Client: The target is a nuclear transport factor 2 family protein from Streptomyces, possibly a single domain of it.

Target sequence: MAQSTPFRAAVEAGDLAALEALFTEDVRLYSPVKFRPFEGREMVLGLFGVLLRTFEDFHYVGELEGAARTNADDETAPAEALLFRTVVDGKQVHGMDLLQFDEDGKIKEFTVMVRPQSAAQAVQQAVYAGLVEAGLAPTPAQA

Starting minibinder: GDDSDEDDEEIFERMLREAAALLIQLLRESGSRSEEARQRALEMVKEYLYIQYGDPEYEEAIEEVIRRLEEYLASR

Here is the predicted structure of the unmutated complex.
């Protein structure tokens, strides 16, 4: 049974409390919207609240298991890649969630990659707007 | 695009102007001069900058912008 099974179930149910139990306290989420990660369980859960409201018709289409070096410490960790499809603002999005686990099976790093480029731009715009609505990012100043 | 035509100083100056304007706006909207309100505003400005200037080549410039804003707040 894959280590990602509880995570997939929680996402499909929209169950943020279940997700909270699956992350390490210092989890890092590497999003397509910026190079630096979102850091910490509280921030990452806030982001998932936005993602669950933003991604339409979200579903997983594949799973790969292995090991990969972490972004933070360059340490080899058990890893799973979950391939997904979703729609954001009318754009079809193909994506991959890379989950990396600690020795207790909790998610310590989470990397999201999406394609194509125009869909990635739509994701960035929609996620930023959602972060603003959630009080996690500011309304941009006029340039 | 336009980024290929700007040099590093021009990009830095634009970042600083945007960040300062945003910081001032956030502090005004909070209605508070407390250290907690200042730190929250700084964290919000950081989030804006790291998303708006999301490539790693901007990280040093962003950190310098934030340092300047911290100095500004400390002088108040």
């Amino acid at each position: 049974m894959a280590q990602s099974t509880p995570f997939r179930a929680a996402v499909e149910a929209g169950d943020l409390a279940a997700l909270e139990a699956l992350f390490t306290e210092d989890v890092r989420l590497y999003s397509p919207v910026k190079f630096r990660p979102f850091e910490g369980r509280e921030m990452v859960l806030g982001l998932f609240g936005v993602l669950l409201r933003t991604f339409e018709d979200f579903h997983y289409v594949g799973e790969l298991e292995g090991a990969a070096r972490t972004n933070a410490d360059d340490e080899t960790a058990p890893a799973e890649a979950l391939l997904f499809r979703t729609v954001v603002d009318g754009k079809q999005v193909h994506g991959m969630d890379l989950l990396q686990f600690d020795e207790d099976g909790k998610i310590k790093e989470f990397t999201v990659m999406v394609r194509p480029q125009s869909a990635a731009q739509a994701v960035q715009q929609a996620v930023y707007a959602g972060l603003v609505e959630a009080g996690l990012a500011p309304t941009p100043a006029q340039a | 695009g336009d980024d290929s035509d700007e040099d590093d100083e021009e990009i830095f100056e634009r970042m600083l102007r945007e960040a300062a304007a945003l910081l001032i706006q956030l502090l005004r909207e909070s209605g508070s001069r407390s250290e907690e309100a200042r730190q929250r505003a700084l964290e919000m400005v950081k989030e804006y900058l790291y998303i708006q200037y999301g490539d790693p080549e901007y990280e040093e410039a962003i950190e310098e912008v934030i340092r300047r804003l911290e100095e500004y707040l400390a002088s108040r």

Consultant: Every structure and outcome we discuss is computed, and none is an experimental measurement.

Client: What happens with the binder swap Leu26 to Met, in helix 1?

Consultant: The prediction is essentially unchanged. Leu26 rests against Pro138 in a target loop, while the more flexible Met only grazes it. The starting design remains the parent, the best design so far, on which each variant is built.

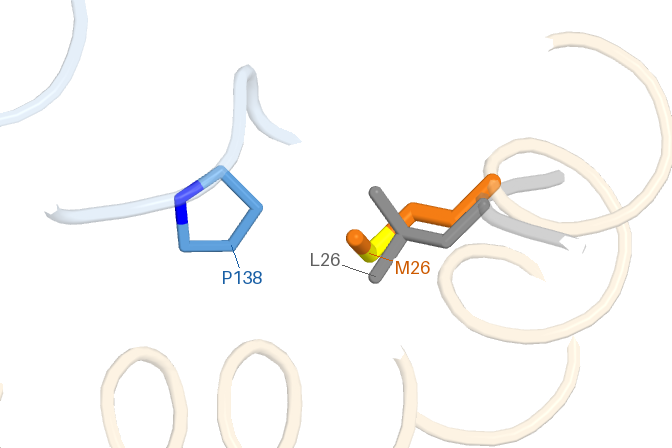
Leu26 to Met beside target Pro138, with the old side chain gray, the new one orange and target residues blue. The close-ups each come from a single predicted structure, whose polar contacts are dashed; the discussion ignores those that don't recur across predictions.

Client: And Tyr50 to Pro, in helix 2?

Consultant: That is computed to be strongly unfavorable. Tyr50 lies against target Arg36, but with Pro the model finds no reliable placement for the binder. Proline lacks the backbone NH that a helix needs, so it probably distorts helix 2.

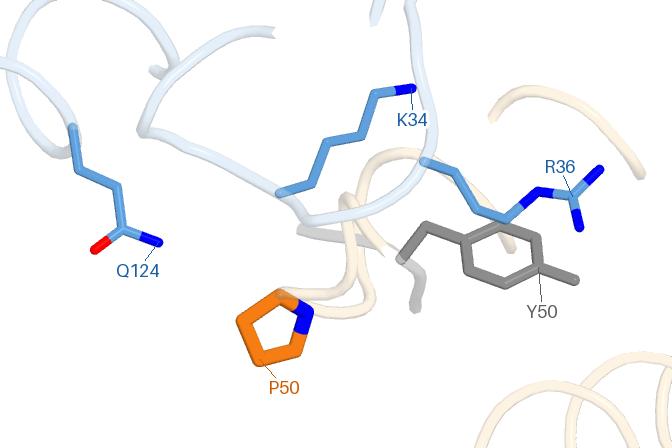
Tyr50 to Pro, overlaid on the parent's pose, with target Lys34, Arg36 and Gln124.

Client: What about Ala21 to Gly, Leu22 to Ile, Gln25 to His and Ile51 to Val together?

Consultant: This variant comes out behind in the prediction. In helix 1, positions 21 and 25 lose their faint contacts, and Ile22 keeps target Pro138 but loses Ala141. In helix 2, Val51 still meets target Tyr128 but gives up Ile51's contact with Lys34 and its backbone hydrogen bond to Gln124. The interface thins in several places, so no single swap can be blamed.

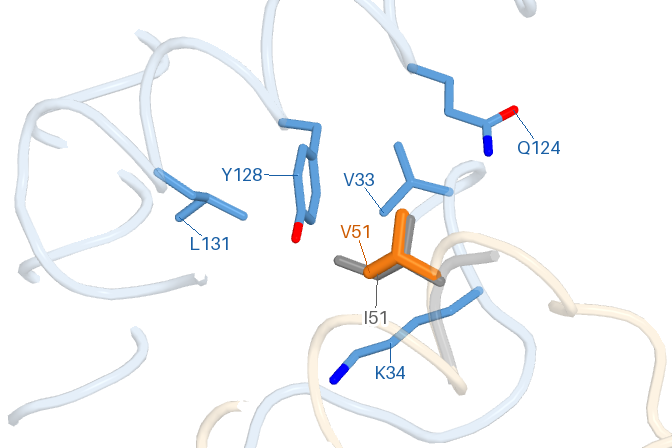
Ile51 to Val among target Val33, Lys34, Gln124, Tyr128 and Leu131.

Client: How does Tyr48 to Ile fare, in helix 2?

Consultant: The modelled interface deteriorates sharply, and the binder's position becomes uncertain. In the parent, Tyr48 lies against target Pro138 and Pro140. Aromatic rings stack well on prolines, and a branched aliphatic side chain probably cannot supply that flat face.

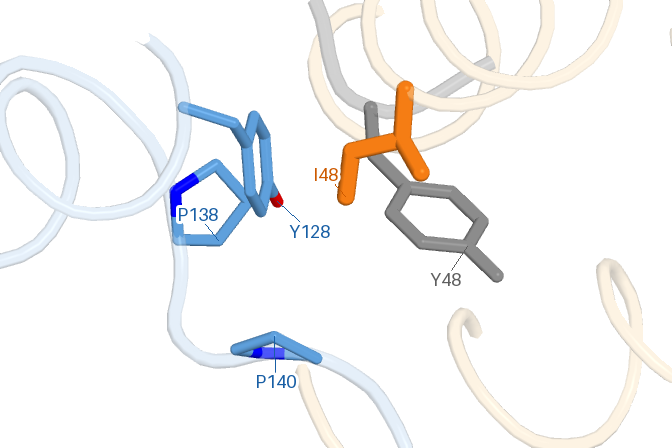
Tyr48 to Ile near target Tyr128, Pro138 and Pro140.

Client: And Tyr48 to Val?

Consultant: It too falls far behind in the prediction, with no dependable docking. Val is shorter still, and the two results suggest that covering the target's prolines takes the reach or shape of the ring, beyond mere hydrophobicity.

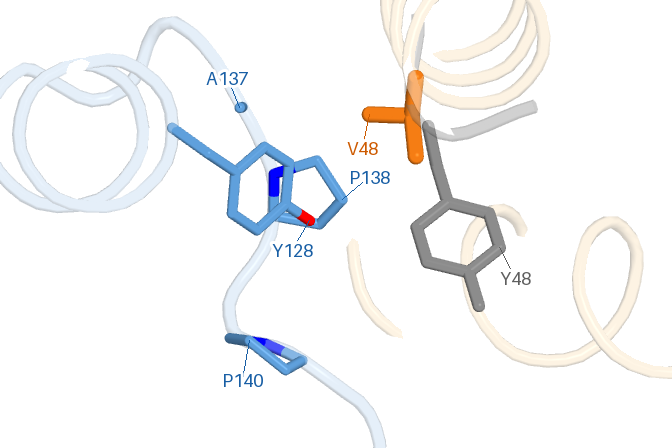
Tyr48 to Val near target Tyr128, Ala137, Pro138 and Pro140.

Client: Suppose we combine Gln25 to His, Met44 to Phe and Ile51 to Leu.

Consultant: The combination is computed to be highly unfavorable, and no convincing complex forms. The parent's Met44, in helix 2, lies along target Leu136, Ala137 and Pro138. A rigid Phe might crowd that loop, or Leu51 might fit poorly by target Tyr128, but these effects cannot be separated from each other or from His25.

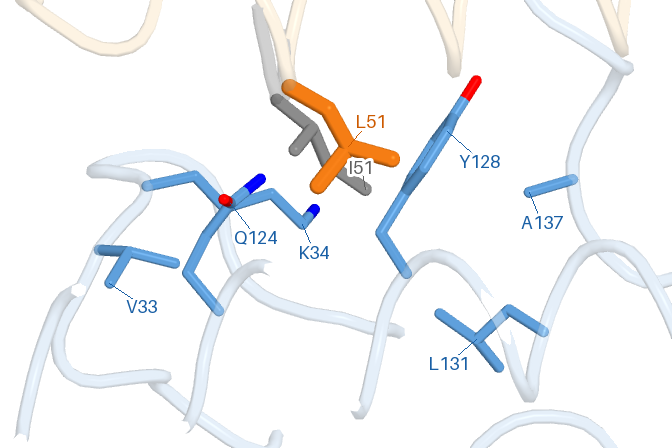
Ile51 to Leu with target Val33, Lys34, Gln124, Tyr128, Leu131 and Ala137.

Client: What of Phe12 to Val, Met44 to Lys, Tyr50 to Glu and Glu60 to Arg?

Consultant: They come out level in the prediction, so the parent stays. Glu50 forms salt bridges with target Lys34 and Arg36. However, Lys44 keeps only Pro138 of Met44's target partners, and binder Lys46 now sits near the like-charged Arg36. Gains and losses may cancel. Positions 12 and 60 make no lasting target contact before or after.

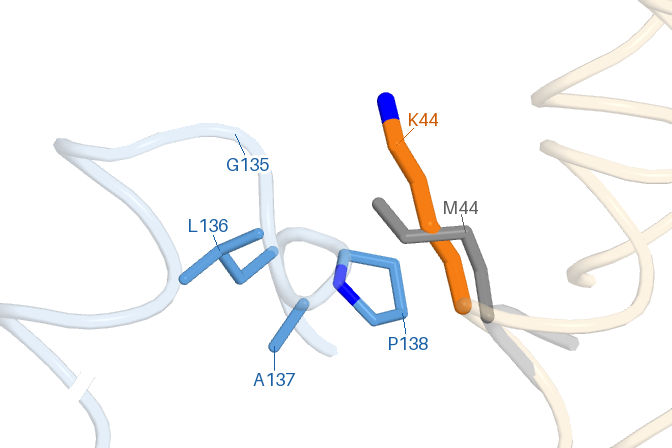
Met44 to Lys along target Gly135, Leu136, Ala137 and Pro138.

Client: How about Leu26 to Phe, Tyr48 to Lys, Tyr50 to Arg and Ile51 to Val?

Consultant: The modelled interface deteriorates severely, leaving no trustworthy arrangement to inspect. Losing Tyr48's ring from the target's prolines could be enough, judging by the single swaps there. Arg50 would also bring positive charge toward target Lys34 and Arg36, though its share of the damage is unknown.

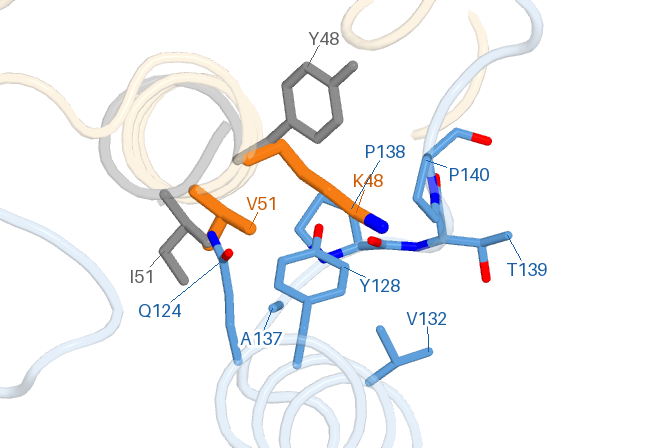
Ile51 to Val and Tyr48 to Lys, overlaid on the parent's pose, with target Gln124, Tyr128, Val132 and Ala137 through Pro140.

Client: And Ala21 to Ile, Tyr50 to Asp and Glu59 to Gln?

Consultant: The net effect is computed to be about neutral, and nothing is carried forward. Ile21 makes firmer contact with target Ala141, and Asp50 replaces Tyr's packing on target Arg36 with a salt bridge. Gln59, in helix 3, touches target Phe35 as well as Arg36. Binder Lys46 again lies near Arg36, and that repulsion may offset the gains.

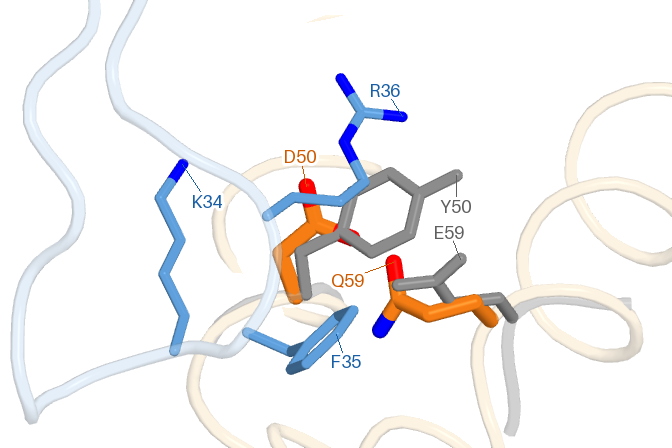
Tyr50 to Asp and Glu59 to Gln beside target Lys34, Phe35 and Arg36.

Client: What does Leu22 to Tyr do?

Consultant: It puts the design far behind in the prediction, without a settled binding mode. Leu22 fits against target Pro138 and Ala141, and a long ring with a polar tip is probably too much for that space.

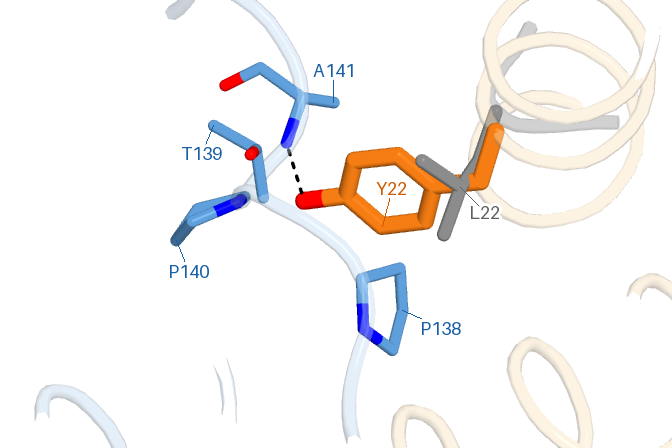
Leu22 to Tyr beside target Pro138, Thr139, Pro140 and Ala141.

Client: And Ile51 to Pro?

Consultant: That swap is computed to be very unfavorable, and the model cannot place the binder with any certainty. Ile51 contacts target Lys34 and Tyr128, and its backbone hydrogen bonds to Gln124. Proline likely both shrinks the packing surface and disturbs the helix that presents it.

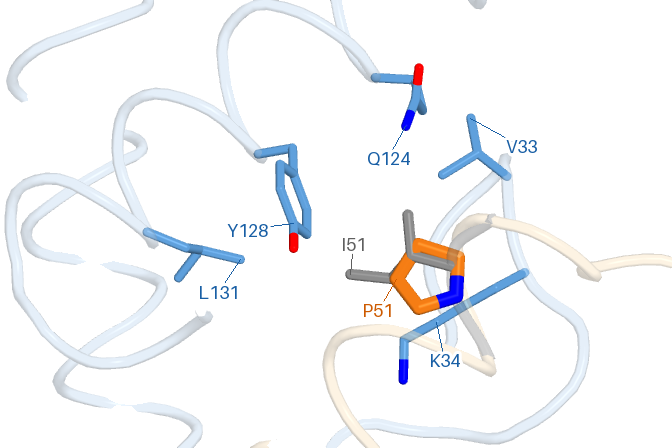
Ile51 to Pro among target Val33, Lys34, Gln124, Tyr128 and Leu131.

Client: What comes of Gln25 to Glu, Glu47 to His and Glu59 to Asp?

Consultant: The modelled interface deteriorates badly, with no credible docked structure. His47, in helix 2, removes Glu47's salt bridge to target Lys34, and the shorter Asp59 may miss target Arg36. Gln25 only brushes the target to begin with. The contacts do not reveal which swap matters most.

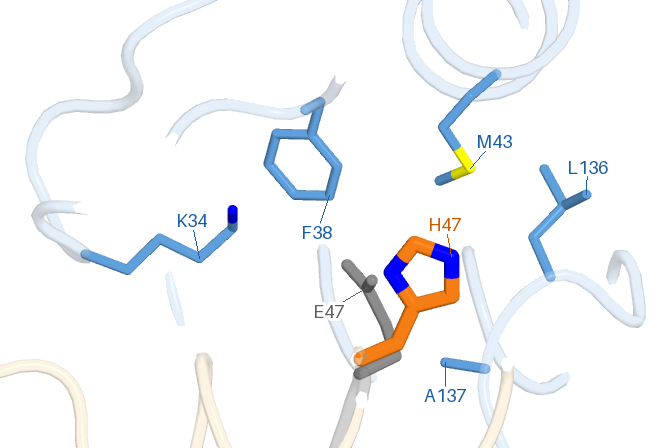
Glu47 to His near target Lys34, Phe38, Met43, Leu136 and Ala137.

Client: How does Leu22 to Ile do by itself?

Consultant: It comes out ahead in the prediction and becomes the new parent. Ile22 keeps Leu's contacts with target Pro138 and Ala141, and binder Glu18 now reaches Ala141 too. A subtly better fit is plausible, though the contacts explain little. The earlier setback involving Ile22 therefore probably arose from the swaps that accompanied it.

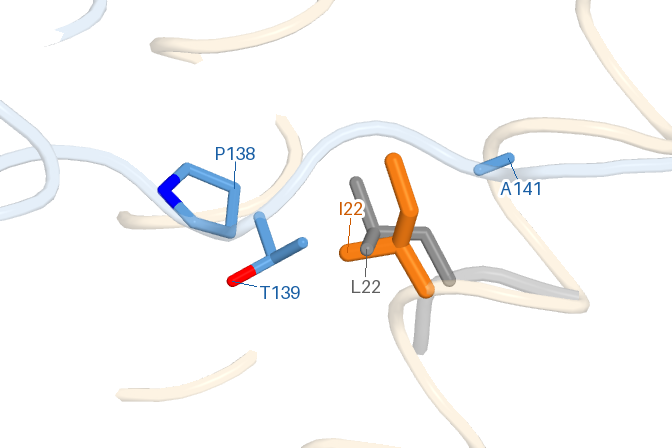
Leu22 to Ile beside target Pro138, Thr139 and Ala141.

Client: On that parent, what about Ala21 to Val, Met44 to Lys, Glu47 to Met and Gly54 to Pro?

Consultant: The modelled interface improves, and all four swaps carry forward. Met47 trades the salt bridge to target Lys34 for nonpolar contact with target Phe38, Met43 and Ala137. Pro54, in the loop after helix 2, keeps Gly's backbone hydrogen bond to target Phe35 and may stiffen the turn. Lys44 holds only target Pro138, Val21 has no persistent contact, and binder Ile51 now packs against target Gln124 instead of hydrogen bonding to it. Met47 is an appealing explanation, but no variant isolates it.

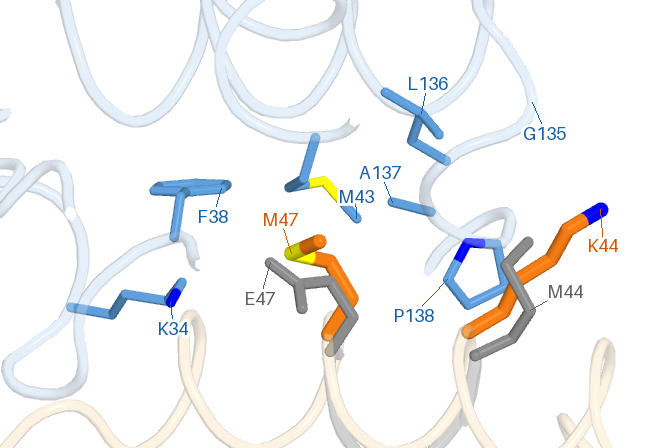
Glu47 to Met and Met44 to Lys with target Lys34, Phe38, Met43 and Gly135 through Pro138.

Client: What happens with Ile51 to Phe?

Consultant: The swap is computed to be favorable, so it joins the parent. Ile51 touches target Val33, Lys34, Gln124 and Tyr128. Phe keeps these and extends to Phe38 and Leu131, apparently filling a largely hydrophobic pocket between a target loop and helix more completely. Target Lys34 meanwhile loses contact with binder Tyr50 and gains it with Pro54.

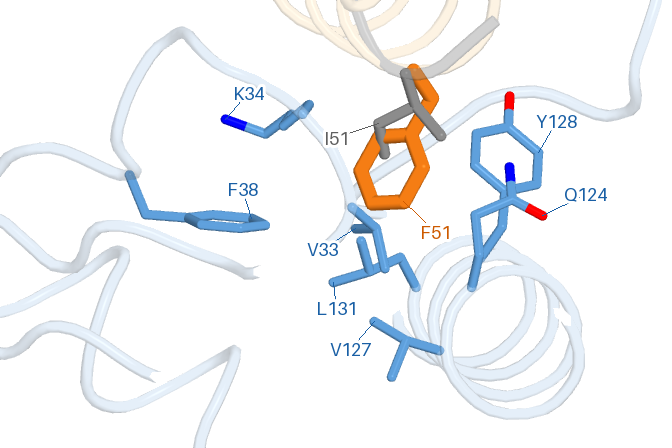
Ile51 to Phe among target Val33, Lys34, Phe38, Gln124, Val127, Tyr128 and Leu131.

Client: And Glu63 to Asp, in helix 3?

Consultant: The prediction hardly moves, and the parent keeps Glu63. Here Glu only skims target Arg36, whereas Asp forms a salt bridge, and binder Tyr50 gains a hydrogen bond to the same Arg. These extra contacts bring no evident benefit, perhaps because water competes for them.

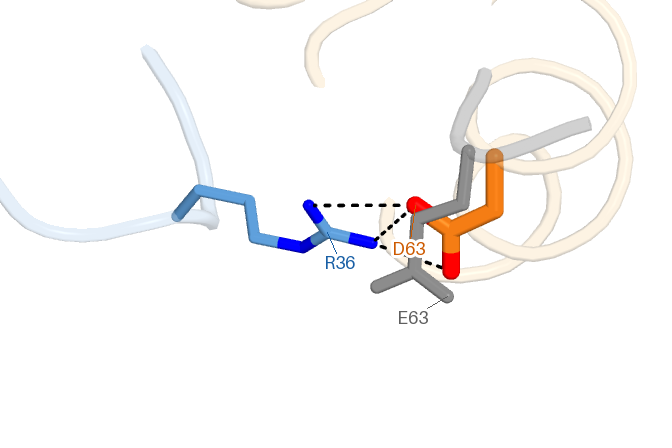
Glu63 to Asp beside target Arg36.

Client: What about Lys46 to Gln, Tyr50 to Asp and Pro56 to Ala?

Consultant: This variant comes out ahead in the prediction and is kept. Where Tyr50 simply leans on target Arg36, Asp50 forms salt bridges with both Lys34 and Arg36. Gln46, in helix 2, lightly touches Arg36, and Ala56, in helix 3, preserves Pro's contact with target Phe35. Both earlier variants with an acid at 50 retain Lys46 near Arg36 and merely draw level. Removing that positive charge may let the acid pay off, though the other swaps and the changed parent could also contribute.

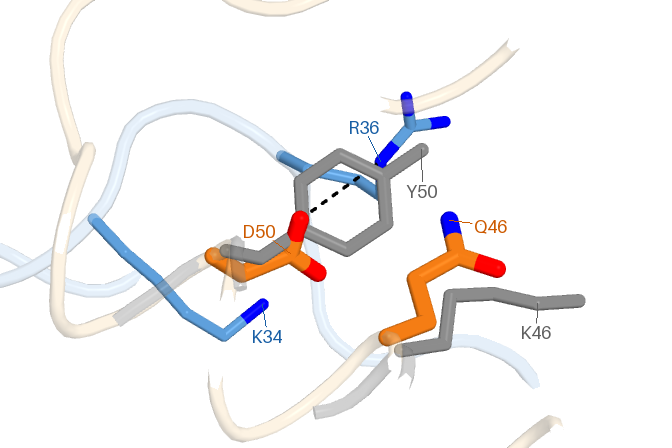
Tyr50 to Asp and Lys46 to Gln beside target Lys34 and Arg36.

Client: Which design is best overall?

Consultant: That last variant, which comes out far ahead of the starting design and has a confidently predicted interface.

Final minibinder: GDDSDEDDEEIFERMLREAAVILIQLLRESGSRSEEARQRALEKVQMYLDFQYPDAEYEEAIEEVIRRLEEYLASR

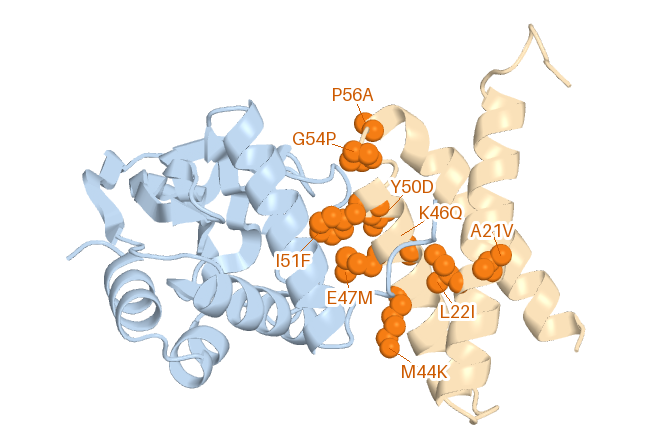
The final complex, with the target pale blue, the binder pale orange and side chains that differ from the start as orange spheres.

Client: So what does this target want from a binder?

Consultant: The predictions favor nonpolar packing beside a patch of complementary charge, mostly presented by helix 2. They favor Phe at binder position 51 for the pocket lined by target Val33, Phe38, Tyr128 and Leu131, with Met47 alongside in the best design. The target's Pro138 loop is best covered by Tyr48's ring and a compact Ile22, supported by Leu26 and Lys44.

At target Lys34 and Arg36, the favored combination is Asp50 with a neutral residue at 46, while either Glu or Asp serves at 63. Binder position 54 holds a backbone hydrogen bond to target Phe35, with either Gly or Pro.

The predictions argue against replacing Tyr48 with a smaller aliphatic residue, putting a bulky Tyr at 22, or placing proline within helix 2 at 50 or 51. More tentatively, they discourage positive charge near target Arg36.